Client: My target is a methyltransferase domain-containing protein.

Its sequence: MASGTPERRQIRFDVLSQVGNMAGASVLDIGCGFGDFYQYLKDRDIRAKYTGYDINGDLIKICRNKFPEADFEVKDIQKDTIFEKFDFVFSSQTFNNKLQYDDNEKVIKDVLKKAYDICTDRGGVAVDMITSYVDFKEARLHYYKPEEIFSYCKTLTKRVVLRHDYPLFEFAVYMYKDFKGWGKNDTK

My starting minibinder, 65 residues long: DDVLDEVRRYYPNYSEPELLLTDDDTDYYAFYYRDDNDDPDSFLDDSYLFVIVTNGKITGIYIIR

This is the structural model for those sequences.
Amino acid sequence: MASGTPERRQIRFDVLSQVGNMAGASVLDIGCGFGDFYQYLKDRDIRAKYTGYDINGDLIKICRNKFPEADFEVKDIQKDTIFEKFDFVFSSQTFNNKLQYDDNEKVIKDVLKKAYDICTDRGGVAVDMITSYVDFKEARLHYYKPEEIFSYCKTLTKRVVLRHDYPLFEFAVYMYKDFKGWGKNDTK
Amino acid sequence: DDVLDEVRRYYPNYSEPELLLTDDDTDYYAFYYRDDNDDPDSFLDDSYLFVIVTNGKITGIYIIR
Repeated sequence: MASGTPERRQIRFDVLSQVGNMAGASVLDIGCGFGDFYQYLKDRDIRAKYTGYDINGDLIKICRNKFPEADFEVKDIQKDTIFEKFDFVFSSQTFNNKLQYDDNEKVIKDVLKKAYDICTDRGGVAVDMITSYVDFKEARLHYYKPEEIFSYCKTLTKRVVLRHDYPLFEFAVYMYKDFKGWGKNDTK
Repeated sequence: DDVLDEVRRYYPNYSEPELLLTDDDTDYYAFYYRDDNDDPDSFLDDSYLFVIVTNGKITGIYIIR
């Protein structure tokens, strides 16, 4: 594939996949786009039960044609009720566009909350987005402050990882359910 | 095709189009960010340009990361 981005996309997906072992697990990909994360899983022989969501029905049409063996659905993650649970919930670079009629910070927090709620105890949530720690900012993009996203995630769970240590202009957060019996301050 | 050539002029950092699917009167194209750009945009260099053409006219255009 002579695409301009295979190495960078692989680095990004390698970091996301470090959230946990997806073998035999159910996986939700919020904002699946062209299904690149599913392709990444196939290329690595990671056998997960994959579901891709995207608000763009044309992208879903492309995904269903390209990957007839996987599940793809047109969903507005903010507005639609999600009845299913998934072991791992992902979203990669989905919310970077500056919103005209809404607040990017409110949207990303609502998405993180929903992803956390539909995630099972077995798995985890991994979401990446464009970082505010850059020298140049494009006017049509919204840049997230990693420390503020981390702080918000800590309101949902004690088990949060911030990844800002890889050679891309982005960061990732992982969230896991608290350990059973960990009420307020129990770290086990 | 004249409409696809216009897309390339408007988005010079992207490749020749790849036809992904034809469904009735609608063609779906991807253009890939070029590896050999002289002035690469570090935030778009892993992106696709997704273009939808119905009856010879652009009916959708999106940058997908």

Where does it sit?

Consultant: Every structure and binding outcome here is a computed prediction, with nothing measured. The binder's strands cover a hydrophobic target patch of F34, L59 and I62, bordered by charged D36, D58 and K61. A binder loop reaches toward target R8, R9 and L141.

Client: What does A30V, on strand 2, do?

Consultant: It is predicted to strengthen binding and becomes the incumbent, the design that further mutations build on. Alanine only grazes target F34, whereas valine rests against the ring, probably filling a gap.

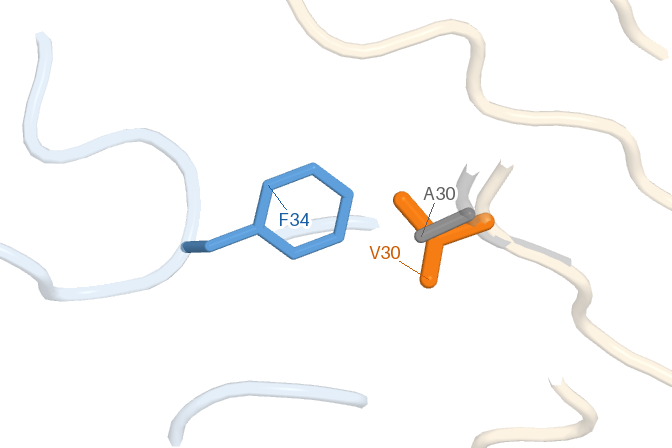
A30V beside target F34, with the old side chain gray, the new one orange and target residues blue. Each close-up shows one of several predicted models, with close polar atoms joined by dashes; the text counts only contacts that most of the models share.

Client: And D45V, in the loop before strand 3?

Consultant: Predicted binding holds level, so the incumbent stays. Valine still touches target R8 but loses the salt bridge to it and a backbone hydrogen bond to target T5, suggesting neither is essential.

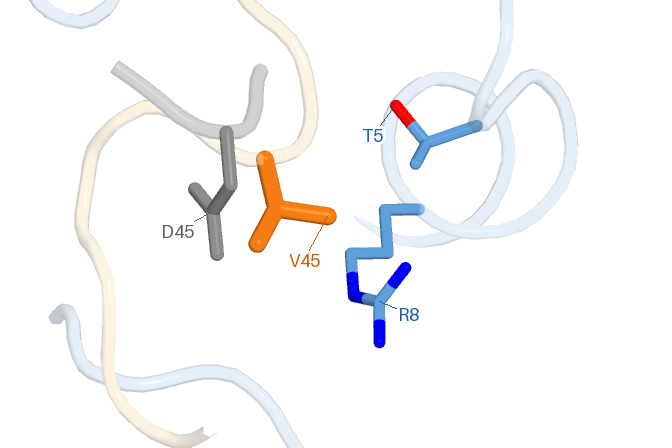
D45V with target T5 and R8.

Client: What about Y28V with V30A, both on strand 2?

Consultant: This candidate is predicted to weaken binding greatly, and cannot be placed reliably. Binder Y28 had lain against target D58, K61 and I62. Since V30A merely restores the starting alanine, losing that broad ring probably explains the uncertain placement.

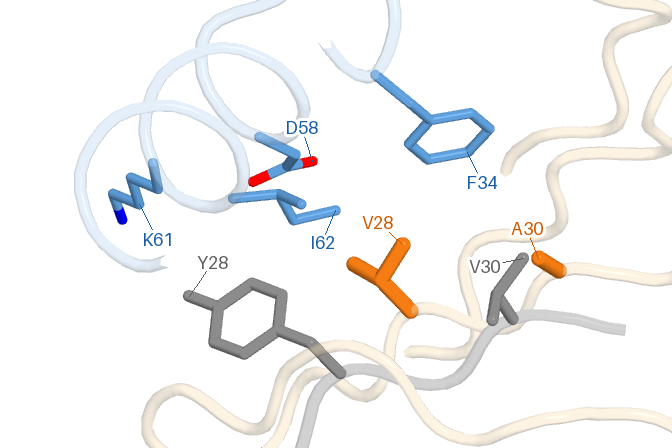
Y28V and V30A with target F34, D58, K61 and I62.

Client: How does the loop mutation F43D fare?

Consultant: Binding is expected to stay similar, and it isn't kept. Phenylalanine touches target E138. Aspartate meets target I130, L141 and Y143 and adds hydrogen bonds, but E138's like charge may offset them.

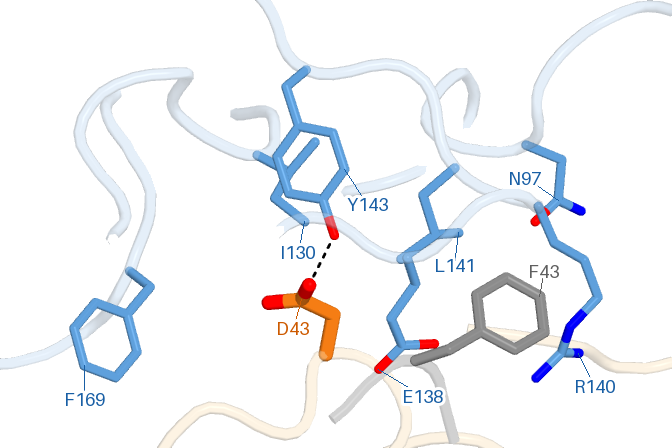
F43D among target I130, E138, L141 and Y143.

Client: And I52R, on strand 3?

Consultant: It is predicted to weaken binding. Arginine keeps isoleucine's contact with target D58 and adds a salt bridge, while binder Y62 loses target N56. The charge pair may not repay the cost of shedding water and restraining a flexible side chain.

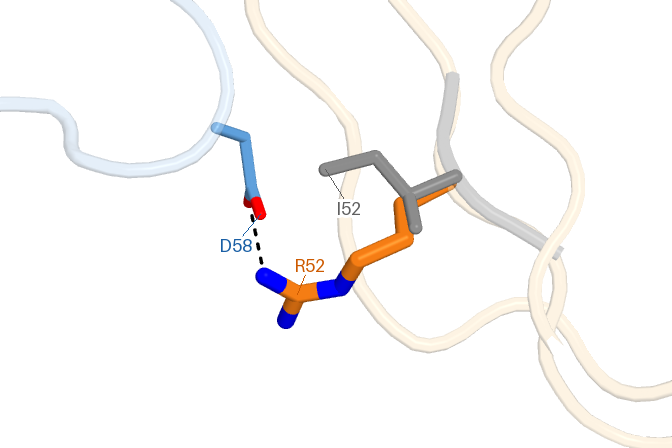
I52R beside target D58.

Client: What about Y48R, on the same strand?

Consultant: This mutation is predicted to strengthen binding and is carried forward. Tyrosine hydrogen-bonds to target R9 and D36. Arginine stays against target F34 and forms a salt bridge with D36, which apparently outweighs repulsion from R9.

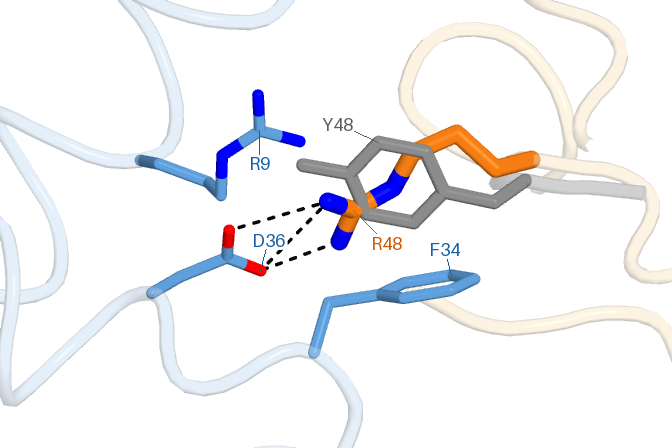
Y48R with target R9, F34 and D36.

Client: Does R65L, at the binder's C-terminus, matter?

Consultant: Little changes in predicted binding, so arginine stays. Leucine replaces glancing contacts with target D36, Q93 and N96 by settling against N96, a polar partner that probably offers it little.

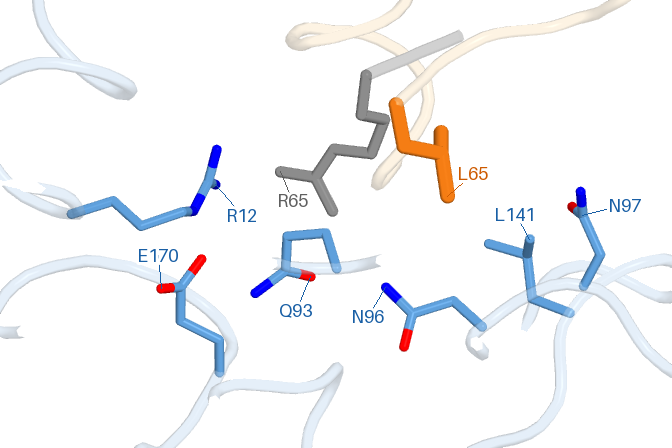
R65L near target Q93 and N96.

Client: And D36E, in a binder loop?

Consultant: The prediction is essentially a tie, leaving the incumbent in place. Neither acid makes lasting contact with the target.

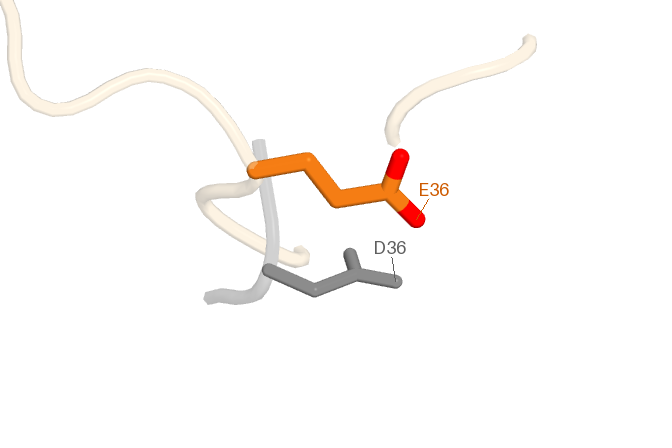
D36E, with no target residue close enough to draw.

Client: Suppose loop mutations F43A and D45Q join R48E on strand 3?

Consultant: Together they are predicted to weaken binding. Alanine loosens contact with target I130, and glutamine loses the salt bridge to target R8. Glutamate pairs with target R9 but faces the negative target D36. No single mutation can be blamed.

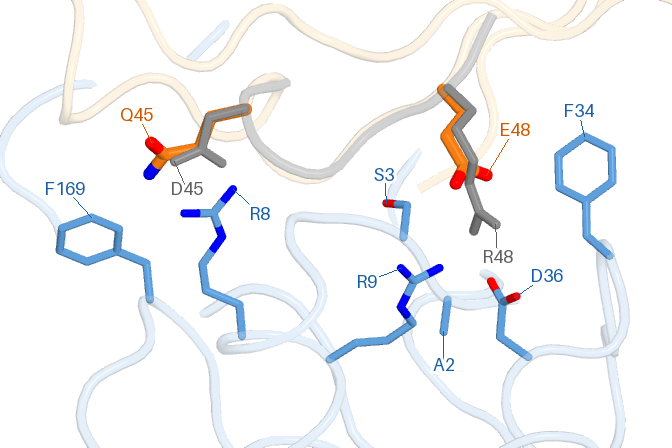
R48E and D45Q with target R8, R9, F34 and D36.

Client: What does V30Y do on strand 2?

Consultant: Weaker binding is predicted. Both residues touch target F34, so contacts alone don't explain it. Perhaps valine suits a space that alanine underfills and tyrosine crowds.

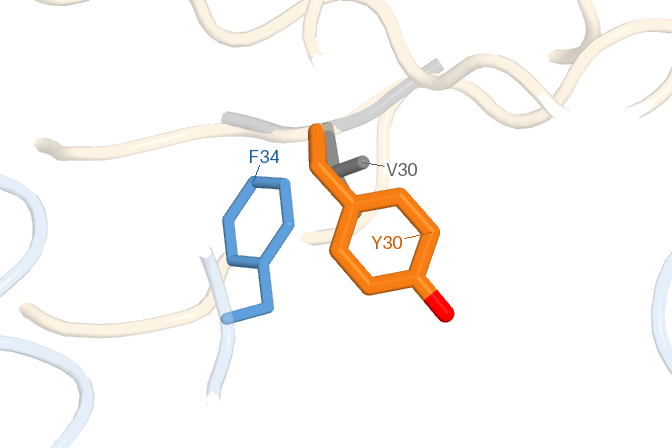
V30Y beside target F34.

Client: How about S42N in the loop, F50L on strand 3 and G60K on strand 4?

Consultant: The trio is predicted to strengthen binding, giving a new incumbent. Lysine forms a salt bridge with target D58 where glycine offered nothing. Leucine gives up D58 but keeps target F34, L59 and I62, and asparagine loses serine's faint touch on target E138. The binder shifts, bringing its P40 onto target F169 and its F43 onto target E138 and R140. The credit cannot be divided.

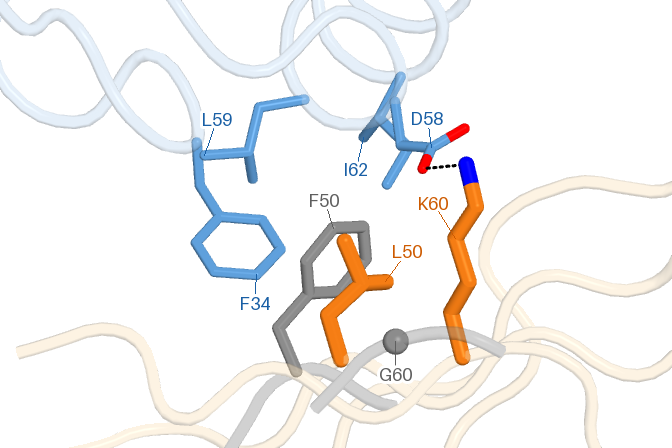
F50L and G60K with target F34, D58, L59 and I62.

Client: And D25N, D39P and R65L, all in loops?

Consultant: They are predicted to weaken binding. Binder positions 25 and 39 stay off the target, while leucine only skims target L141, where arginine had rested. The binder moves, losing contacts with target F169 and R140. R65L was neutral on an earlier incumbent, so the cause is uncertain.

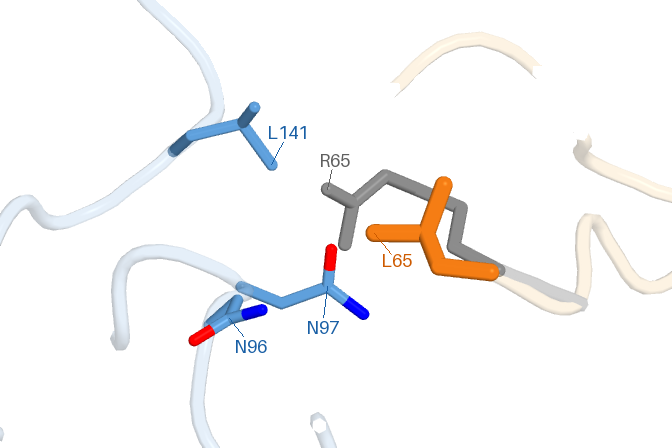
R65L near target N96, N97 and L141.

Client: What about R34W, also in a loop?

Consultant: No real change in binding is expected, and it isn't adopted. Arginine brushes target A2 and tryptophan brushes target S3, so the large ring seemingly finds little to cover.

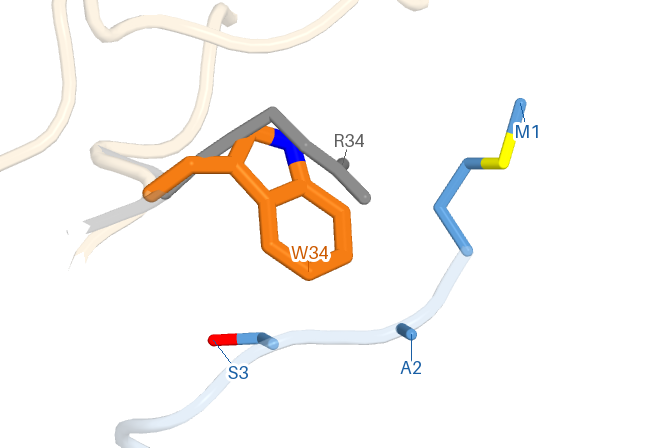
R34W near target M1, A2 and S3.

Client: And R9K in the binder's helix, with D45R in the loop?

Consultant: The pair is predicted to strengthen binding, and both are kept. Binder position 9 stays clear of the target. R45 lies against target R8, replacing a salt bridge with like charges, and binder D46 loses its bridge to target R12. Binder P40 gains target F136, so the loop may sit better, but the contacts don't settle why.

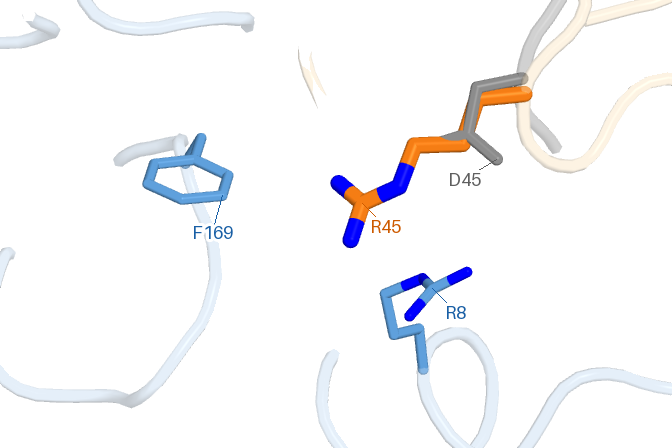
D45R with target R8 and F169.

Client: How do loop mutations N37D and D39P compare?

Consultant: Predicted binding is comparable, so the incumbent stands. Neither position engages the target directly. Elsewhere, salt bridges rearrange around target R8 and R140 while binder P40 leaves target F136 and F169, changes that may cancel.

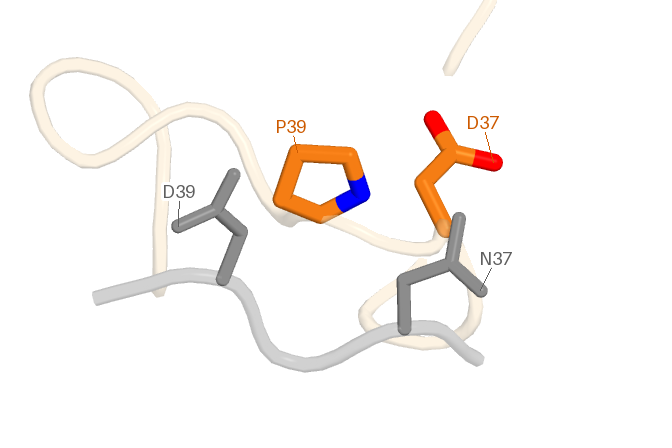
N37D and D39P, with no target residue near enough to show.

Client: What of I58V, on strand 4?

Consultant: It leaves modelled binding about the same and is set aside. Neither side chain holds a target contact.

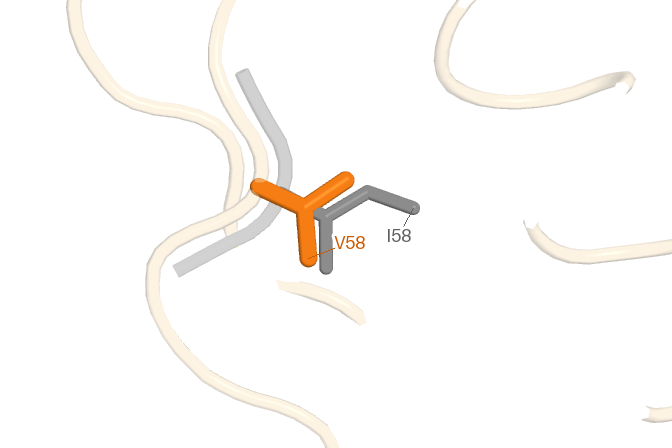
I58V, with no target residue within drawing range.

Client: And Y32P, on strand 2?

Consultant: Proline is predicted to weaken binding. Neither residue steadily touches the target, yet binder P40 loses target F136, while binder D46 gains packing against target R8. Lacking a backbone amide hydrogen, proline may disturb the sheet and the following loop.

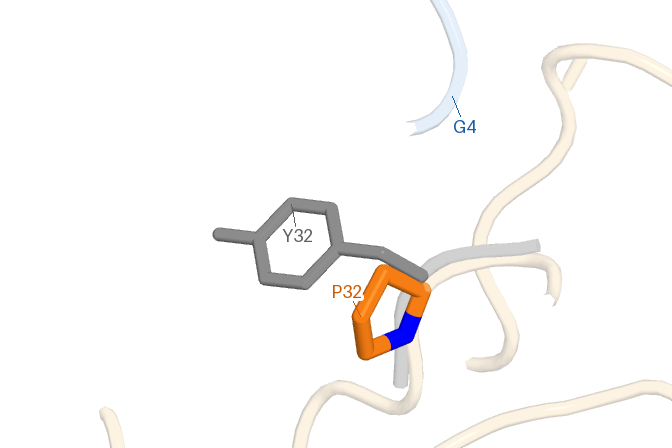
Y32P near target G4.

Client: What about V30L and I52Y on the strands, with R45Q in the loop?

Consultant: This candidate is predicted to weaken binding sharply. Leucine still meets target F34, tyrosine adds a hydrogen bond to target D58, and glutamine nearly loses target R8. Packing is also lost at target K61, L59 and F136. Bulkier strand residues may prop the surfaces apart, though no mutation is isolated.

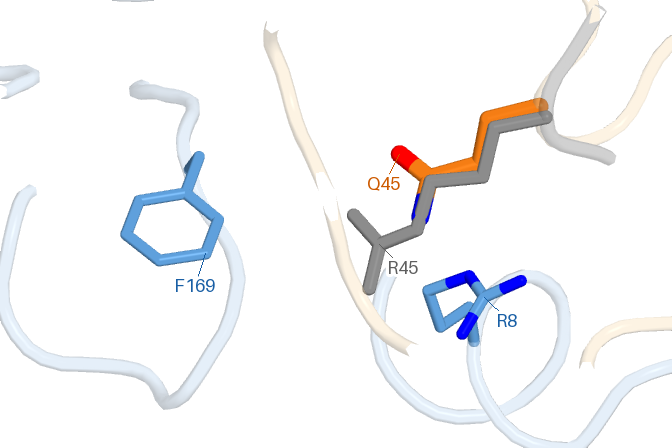
R45Q with target R8 and F169.

Client: Which design is best overall?

Consultant: The one carrying R9K, A30V, S42N, D45R, Y48R, F50L and G60K. It is predicted to bind far more strongly than the start, with a confidently modelled interface.

Its sequence: DDVLDEVRKYYPNYSEPELLLTDDDTDYYVFYYRDDNDDPDNFLRDSRLLVIVTNGKITKIYIIR

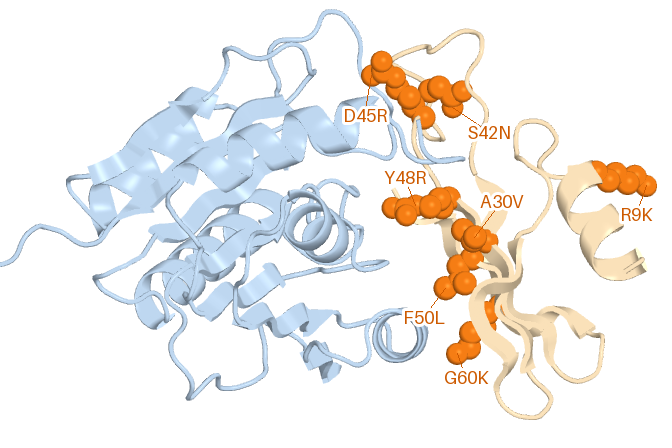
The final complex, with the target pale blue, the binder pale orange and side chains that differ from the start as orange spheres.

Client: So what does this target want from a binder?

Consultant: The predictions favor a closely fitted hydrophobic face over target F34, L59 and I62, supplied by binder L20, V30, L50 and I64, with Y28's ring and I52 alongside. Around it, they favor complementary charges: binder R48 for target D36, binder K60 for target D58 and binder D23 for target K61. In the loop, binder P40 and F43 cover target F136, F169 and L141, while binder D38 and D46 pair with target R8. Only V30 and R48 show gains as single mutations; the rest come from groups or the starting design.

The predictions argue against shrinking binder Y28, putting a bulky ring at position 30 or arginine at 52, and placing proline in strand 2. An added salt bridge or hydrogen bond appears insufficient when the surrounding packing suffers.